Target, a DUF2147 domain-containing protein from Bacteroidota: MKYILLIALTFLFATQTRSHAKTLHTGSHVFTIQWISFNKASPGSVSIKSLGEDEYSIEGGQTDPATKEYVTIKGTFLDKGYTLKFNGRILSKINTINGGRPCERTGLSIFKATGTRKYWRLQQMLNCDGETTDYIDIFF

Starting antibody Fv: VH: QVQLVQSGAELKKPGASVKLSCKASGYDFEDDRISWVKQATGQGLEWIGEIHTGEGKTYYNEKFKGRATLTADKSTSTAYMELRSLRSEDSAVYFCARWDPDDNKEIWGTGTTVTVSS VL: DIQMTQSPSSLSASVGDRVTITCKASDHIRKGLAWYQQKPGQAPRLLISGAGNLQTGVPSRFSGSGTGKDYTLTISSLQPEDFATYYCQQRYINKHTFGGGTKVEIK

The two are predicted to dock like this:
């Protein structure tokens, strides 16, 4: 009897653990672009606040003080679990990419979380230069 | 476990086409990139291209652009590479790889041998 | 496109030796560099990404360094299982070209 109960609880924990990987909490989240992280600079952060139902506001960024490189995000998103449907502005400036000019993504964007990853990743990955890929991540 | 299962060996004549498959299991197929890599016998690795399986965006090595086509079928979690107008120098092992910039999740298939001979 | 020039093309070494392999990019790749190990009849194995980030399960005798155009893989004390061919790959621009490879053989 004791061992049968443990087996049942183990299955419940497994299913609950996977579903929790997609549960959004409000407050501070880590936010990064890989180019700045490759410099070993500190992770960035965003503030996520509820706007009611499945809608949230998000604002913040990552900056490397040594290089002046940055990524920023400001707007709103709909939380669809594995997918965040974002509307707003994402701006990045990486000194060796896009000629060092800012790259702006304004309007609708999608962030996706998959598998065992601990973040939602921007799906509009191609940089403004048309040849490099940006990994812009909102961590759980 | 995460696995990439590649289709079996192919024997083709010059001028034919081949379509290789790479079936993914053990992870969410739409969240990654599938890269294709050529290795002729006794030769180095040559990147063919990659497909972002979620949105279907593709990137190609210029040497293969116009002859190679990368596709993905989300319903079967299978990536495909079609190579047209085959030549003898296309004889090689073709690998697919699940590329993940987070480093701990790159998995390679065991390869498919393609032999092009008259 | 960015060409990757890898050297040497081959080398002979003994167990315990320090081995250094270099890879030069034709353009600045901002540490967008990976190192692979491949044994005969096997698929390549990722060792290092981001020029210096060691993959889980790869022994600490492997290390990578470099910036700009010039990158190095070092094996601090060669072991019997390290006799293989090593490749670099740039991942900075989306056309992810490989170096020509370095075969490490038993002396």
């Amino acid at each position: 009897m004791k061992y049968i109960l443990l087996i049942a609880l183990t299955f419940l924990f497994a299913t609950q653990t996977r579903s929790h990987a997609k549960t959004l909490h409000t407050g501070s989240h880590v936010f990064t672009i890989q180019w700045i992280s490759f410099n070993k600079a500190s992770p960035g952060s965003v503030s996520i606040k509820s706007l009611g139902e499945d809608e949230y506001s998000i604002e913040g960024g990552q900056t490397d003080p040594a290089t002046k490189e940055y990524v920023t995000i400001k707007g709103t998103f709909l939380d669809k679990g594995y997918t965040l449907k974002f509307n707003g502005r994402i701006l990045s400036k990486i000194n060796t990419i896009n000629g060092g000019r800012p790259c702006e993504r304004t309007g609708l964007s999608i962030f996706k979380a998959t598998g065992t990853r601990k973040y939602w990743r921007l799906q509009q990955m191609l940089n403004c230069d048309g040849e490099t890929t940006d990994y812009i991540d909102i961590f759980f | 476990q995460v696995q990439l299962v590649q289709s079996g060996a192919e024997l083709k004549k010059p001028g034919a086409s081949v379509k290789l498959s790479c079936k993914a299991s053990g992870y969410d197929f739409e969240d990654d990139r599938i890269s294709w890599v050529k290795q002729a016998t006794g030769q180095g690795l040559e990147w063919i291209g990659e497909i972002h399986t979620g949105e279907g965006k593709t990137y190609y090595n210029e040497k293969f652009k116009g002859r190679a086509t990368l596709t993905a079928d989300k319903s079967t979690s299978t990536a495909y590479m079609e190579l047209r107008s085959l030549r003898s120098e296309d004889s090689a092992v073709y690998f697919c790889a699940r590329w993940d910039p987070d480093d701990n999740k790159e998995i390679w298939g065991t390869g498919t041998t393609v032999t092009v001979s008259s | 496109d960015i060409q990757m020039t890898q050297s040497p093309s081959s080398l002979s070494a003994s167990v315990g030796d320090r081995v250094t392999i270099t890879c030069k990019a034709s353009d600045h790749i901002r540490k967008g560099l990976a190192w692979y190990q491949q044994k005969p009849g096997q698929a390549p194995r990722l060792l290092i990404s981001g020029a210096g980030n060691l993959q889980t399960g790869v022994p600490s005798r492997f290390s990578g360094s470099g910036t700009g155009k010039d990158y190095t893989l070092t094996i601090s004390s060669l072991q019997p299982e390290d006799f293989a061919t090593y490749y670099c790959q740039q991942r900075y621009i989306n056309k992810h070209t490989f170096g020509g490879g370095t075969k490490v053989e038993i002396k």

Antibody residues carry H: (heavy chain) or L: (light chain), target residues have no prefix, and numbering runs sequentially along each chain. The heavy chain starts out against Arg117, Tyr119, Arg121 and Tyr135, while the light chain meets Trp35, Glu69, Thr96 and the loop from Glu131 to Thr133.

All structures and outcomes here are model predictions, so experiments might show otherwise. Each trial is compared with the baseline, the best design so far.

Is predicted binding worse or better with H:Asp100Lys?

Result: Far worse. H:Asp100, in CDR-H3, forms a salt bridge with Arg117, and the variant cannot be placed reliably on the target. Reversing the charge probably turns an attraction into a repulsion.

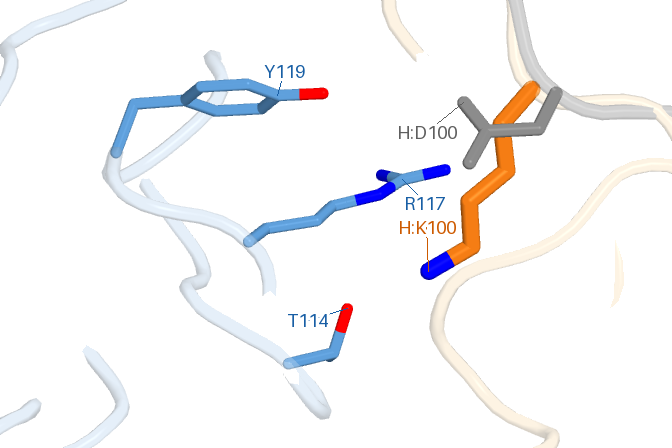
H:Asp100Lys laid onto the baseline pose near Thr114, Arg117 and Tyr119, with the old side chain gray, the new one orange and target residues blue. Here and below, any dashes link polar atoms that lie close in one sampled model; the discussion ignores those that don't recur across predictions.

Is complex formation predicted to be favoured or disfavoured by H:Pro101Gly/L:Asn94Lys?

Result: Strongly disfavoured. H:Pro101 rests against Tyr135, and L:Asn94, in CDR-L3, hydrogen-bonds to Thr133 and the Glu131 backbone. No dependable arrangement emerges for the variant. Glycine may make CDR-H3 too flexible, or lysine may be too long for asparagine's close bonds; the trial cannot separate the two.

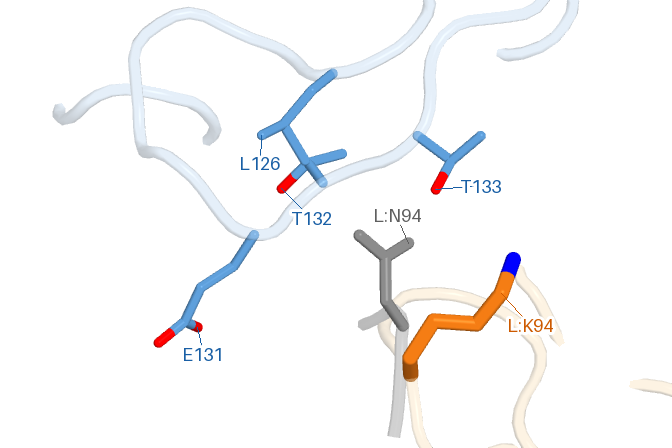
L:Asn94Lys beside Leu126, Glu131, Thr132 and Thr133.

With L:Ile93Leu, is modelled binding tightened or loosened?

Result: Greatly loosened, by the look of it. L:Ile93 lies against Glu131, whereas the leucine variant has no trustworthy position. That one contact does not explain so large an effect from moving a side-chain branch.

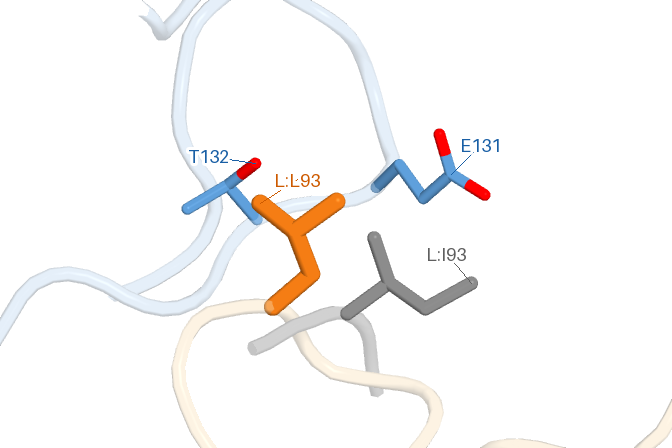
L:Ile93Leu beside Glu131 and Thr132.

Is predicted binding worse or better with H:Asp28Thr/L:Tyr92Phe/L:Ile93Lys?

Result: Better, and all three enter the baseline. L:Lys93 replaces simple packing on Glu131 with a salt bridge, a natural match for an acidic loop. L:Phe92 gives up tyrosine's hydrogen bond to the Thr96 backbone but keeps its ring against Trp35 and Ile97. In CDR-H1, H:Asp28 only grazes Thr114, and threonine makes no lasting contact. The salt bridge is a plausible contributor, but no substitution is isolated.

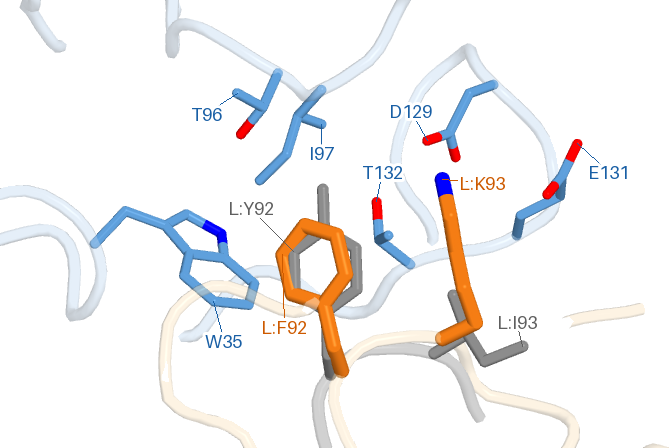
L:Tyr92Phe/L:Ile93Lys with Trp35, Thr96, Ile97, Asp129, Glu131 and Thr132.

Is complex formation predicted to be favoured or disfavoured by H:Asn104Gln?

Result: Favoured, and the baseline takes it up. Glutamine carries the same amide one carbon further out from CDR-H3. Neither residue touches the target consistently here, so the contacts leave the gain unexplained.

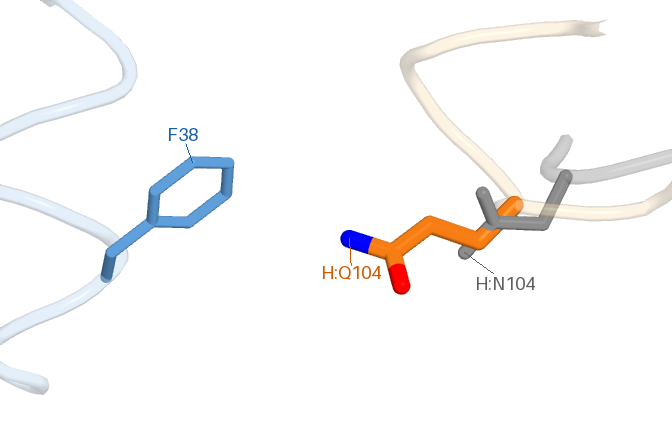
H:Asn104Gln with Phe38.

With H:Asp32Glu/H:Tyr59Trp/L:His28Leu, is modelled binding tightened or loosened?

Result: Much loosened, it appears. The larger H:Trp59, in CDR-H2, settles on Leu126, which tyrosine only brushes. H:Glu32 stays at the fringe of Arg117, and L:Leu28 just reaches Thr96. Although H:Asp100 gains a salt bridge to Arg121, H:Asp102 loses its bonds to Arg117 and Tyr119, and L:Arg30 stops packing on Trp35. These indirect losses may outweigh the gains, though which substitution causes them is unclear.

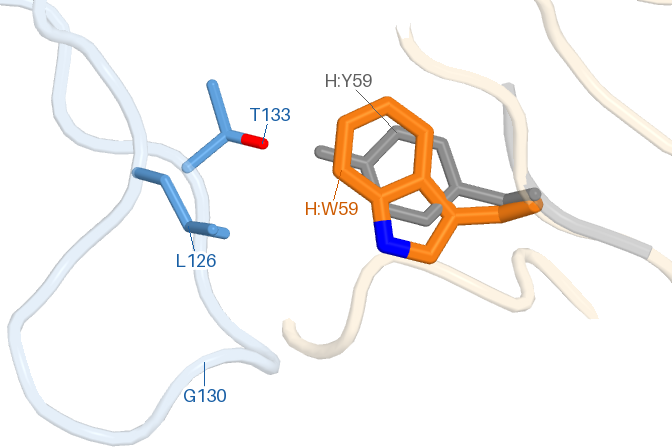
H:Tyr59Trp near Leu126, Gly130 and Thr133.

Is predicted binding worse or better with H:Gly54Val?

Result: Neither; it is about the same, and the baseline keeps glycine. This CDR-H2 position stays clear of the target with either residue. New packing of H:Glu30 on Gly115 brings no evident benefit.

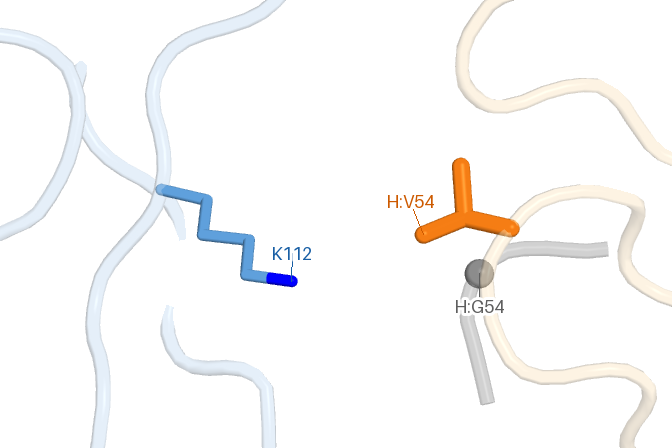
H:Gly54Val with Lys112.

Is complex formation predicted to be favoured or disfavoured by H:Arg33Leu?

Result: Disfavoured. H:Arg33, in CDR-H1, lies against Tyr135 and hydrogen-bonds to it, while the shorter, nonpolar leucine hardly reaches it. The H:Asp102 salt bridge to Arg117 also goes, as do some CDR-L3 contacts with Thr132 and Thr133. In this setting, arginine seems to help steady the wider interface.

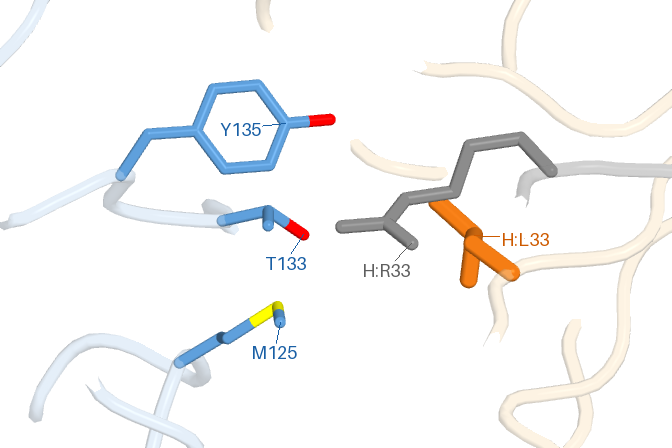
H:Arg33Leu near Met125, Thr133 and Tyr135.

With H:Arg33Leu/L:Gly32Gln, is modelled binding tightened or loosened?

Result: Greatly tightened, by the look of it, and both join the baseline. H:Leu33 again makes only glancing contact with Tyr135. In CDR-L1, however, glutamine supplies a side chain where glycine has none, laying it against the aromatic Trp35 and Phe38. Elsewhere, H:Thr28 packs on Thr116 and H:Asp31 hydrogen-bonds to it. Since H:Arg33Leu alone fares worse, L:Gln32 appears to drive the gain, although it is untested alongside H:Arg33.

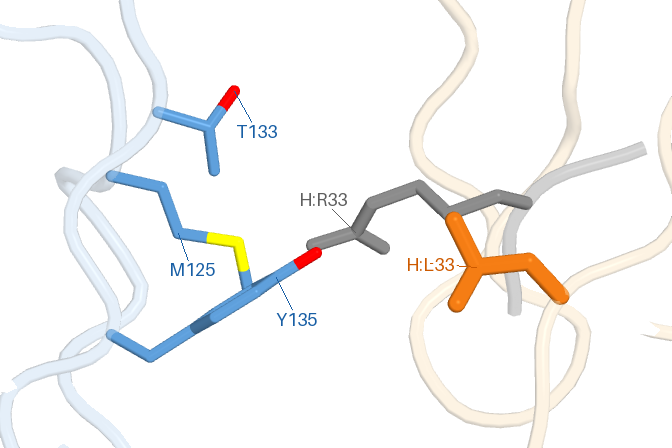
H:Arg33Leu near Met125, Thr133 and Tyr135.

Is predicted binding worse or better with H:Asp31Tyr/H:Asp100Thr?

Result: Far worse. H:Asp31 hydrogen-bonds to Thr116 and, through its backbone, to Arg117; the bulky tyrosine lies on Lys112 and Thr114 instead. Neutral H:Thr100 cannot keep the salt bridge and scarcely meets Arg117. Packing on Thr116, Gln123 and Tyr135 is also lost elsewhere. Removing two acids from this basic patch is the likely cause, with each one's share unknown.

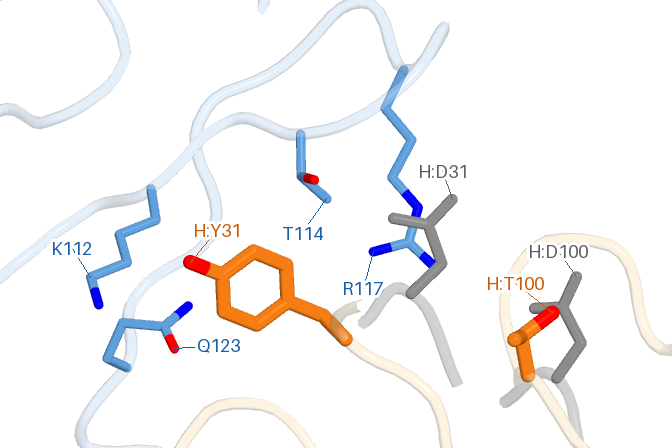
H:Asp31Tyr/H:Asp100Thr with Lys112, Thr114, Arg117 and Gln123, the baseline antibody laid onto the new pose.

Is complex formation predicted to be favoured or disfavoured by H:Gln104Asn/L:Lys93Pro?

Result: Heavily disfavoured. In the current baseline, H:Gln104 rests on Phe38 and L:Lys93 bridges both Asp129 and Glu131. The variant's placement is too uncertain to give contacts. Proline removes the charge and restricts the CDR-L3 backbone, while asparagine shortens the reach towards Phe38, so both may contribute.

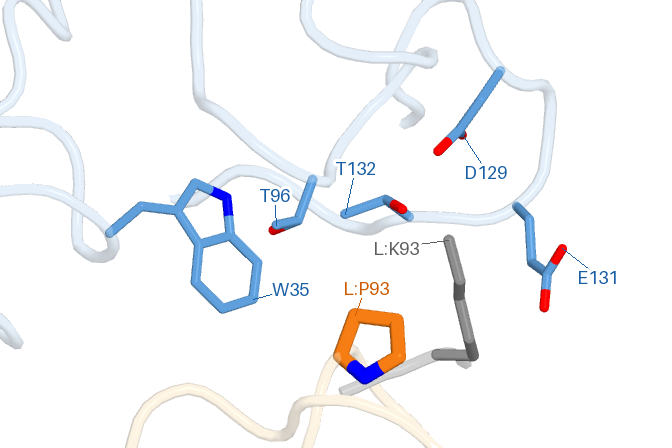
L:Lys93Pro with Trp35, Thr96, Asp129, Glu131 and Thr132.

With L:Arg30Leu, is modelled binding tightened or loosened?

Result: Much loosened, seemingly. From CDR-L1, L:Arg30 packs on Trp35, forms a salt bridge with Glu69, and hydrogen-bonds to Asn39, Thr96 and the Trp35 backbone. Leucine keeps only the packing, and heavy-chain contacts with Phe38, Thr116 and Gln123 also fall away. The position evidently needs arginine's charged, hydrogen-bonding tip as well as its hydrocarbon stem.

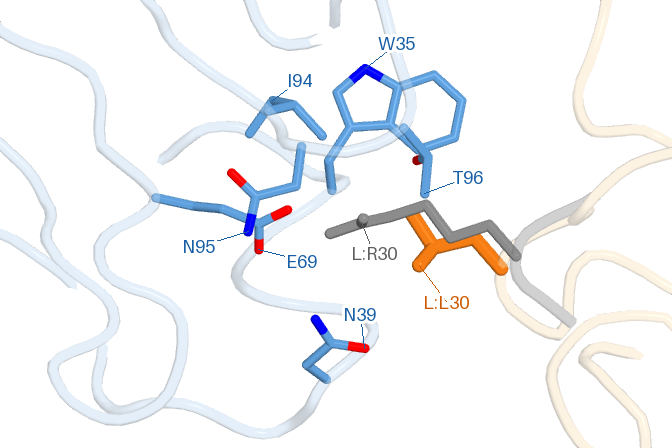
L:Arg30Leu among Trp35, Asn39, Glu69, Ile94, Asn95 and Thr96.

Is predicted binding worse or better with H:Thr28Asp/H:Gln104Asn?

Result: Worse. H:Asp28 lies against Gly115 and Thr116 just as threonine does, but H:Asn104 falls short of Phe38. This agrees with the earlier preference for glutamine, though a cost from the added charge cannot be excluded.

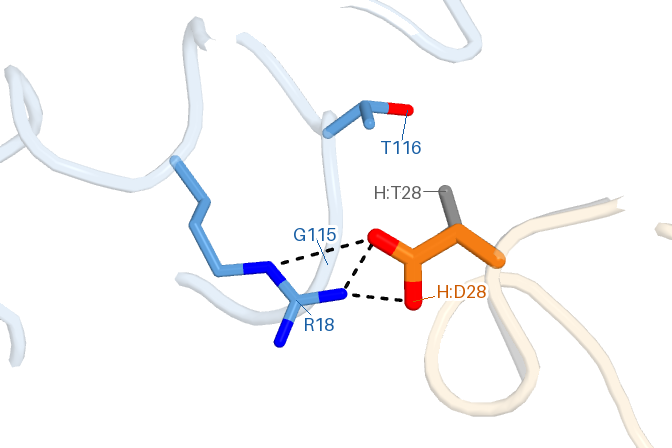
H:Thr28Asp with Arg18, Gly115 and Thr116, the baseline antibody laid onto the new pose.

Is complex formation predicted to be favoured or disfavoured by L:Arg30Leu/L:Lys93Glu?

Result: Strongly disfavoured, and no credible complex emerges. Leucine cannot make L:Arg30's bonds to Glu69 and its neighbours, and glutamate would probably repel Asp129 and Glu131, which L:Lys93 attracts. L:Arg30Leu is already very costly alone, so the reversal's own effect is unknown.

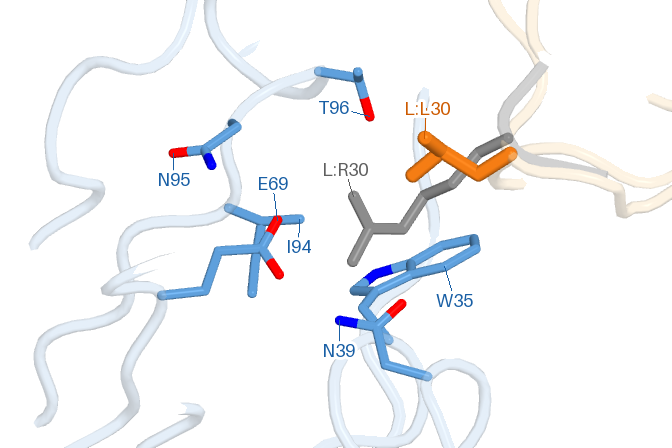
L:Arg30Leu laid onto the baseline pose among Trp35, Asn39, Glu69, Ile94, Asn95 and Thr96.

With H:Lys57Tyr, is modelled binding tightened or loosened?

Result: Seemingly neither, and lysine stays. H:Lys57, in CDR-H2, packs on Gln123 and hydrogen-bonds to its backbone; tyrosine merely skims Met125, Leu126 and Thr133. H:His52 trades packing on Tyr135 for a hydrogen bond to it and gains contact with Met125, while L:Arg30 loses its bond to Thr96. These exchanges may roughly cancel.

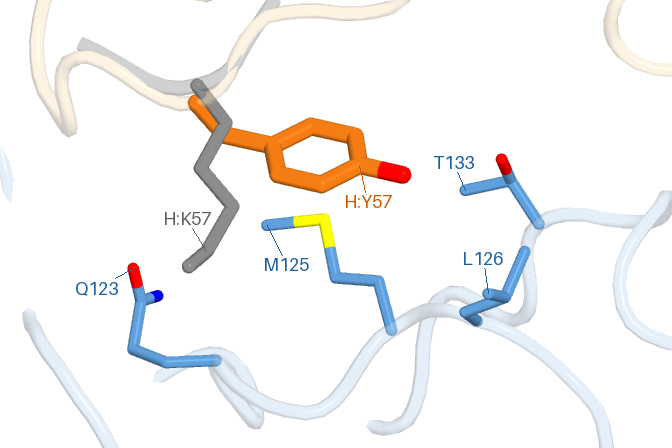
H:Lys57Tyr near Gln123, Met125, Leu126 and Thr133.

The best design overall carries H:Asp28Thr/H:Arg33Leu/H:Asn104Gln/L:Gly32Gln/L:Tyr92Phe/L:Ile93Lys. It is predicted to bind far better than the start, with a confidently modelled interface.

Final design: VH: QVQLVQSGAELKKPGASVKLSCKASGYTFEDDLISWVKQATGQGLEWIGEIHTGEGKTYYNEKFKGRATLTADKSTSTAYMELRSLRSEDSAVYFCARWDPDDQKEIWGTGTTVTVSS VL: DIQMTQSPSSLSASVGDRVTITCKASDHIRKQLAWYQQKPGQAPRLLISGAGNLQTGVPSRFSGSGTGKDYTLTISSLQPEDFATYYCQQRFKNKHTFGGGTKVEIK

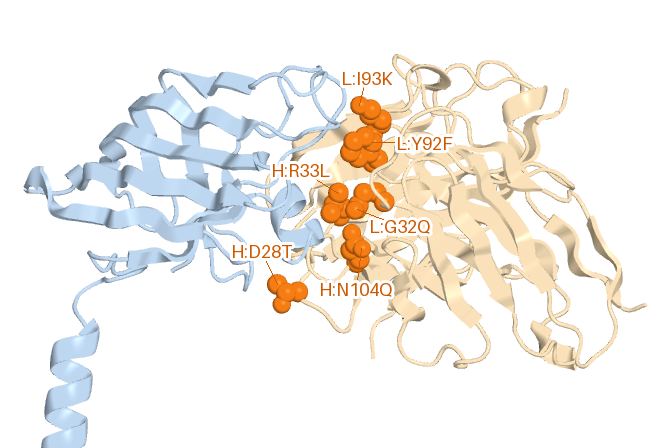
The whole final complex, with the target pale blue, the antibody pale orange and side chains that differ from the start as orange spheres.

For this target, the predictions favour matching charges on two patches. The basic patch takes acids: H:Asp32, H:Asp100 and H:Asp102 pair with Arg117, H:Asp102 also reaches Arg121 and Tyr119, and H:Asp31 hydrogen-bonds to neighbouring Thr116. The acidic loop at Asp129 and Glu131 suits L:Lys93, with the short amide of L:Asn94 bonding to Thr133 alongside.

Around Trp35 and Phe38, the predictions favour side chains long enough to lie against the rings: L:Gln32, H:Gln104, the aromatic L:Phe92, and L:Arg30, which also ties in Asn39, Glu69 and Thr96. Tyr135 is covered by H:Pro101 and H:His52, while H:54 and H:57 tolerate the changes tried.

The predictions argue against reversing the charge at H:100, putting leucine at L:30 or L:93, and stripping polar contacts from Thr116 and Arg117. They also caution against judging a substitution out of context, since H:Arg33Leu is unfavourable alone yet belongs to the best design.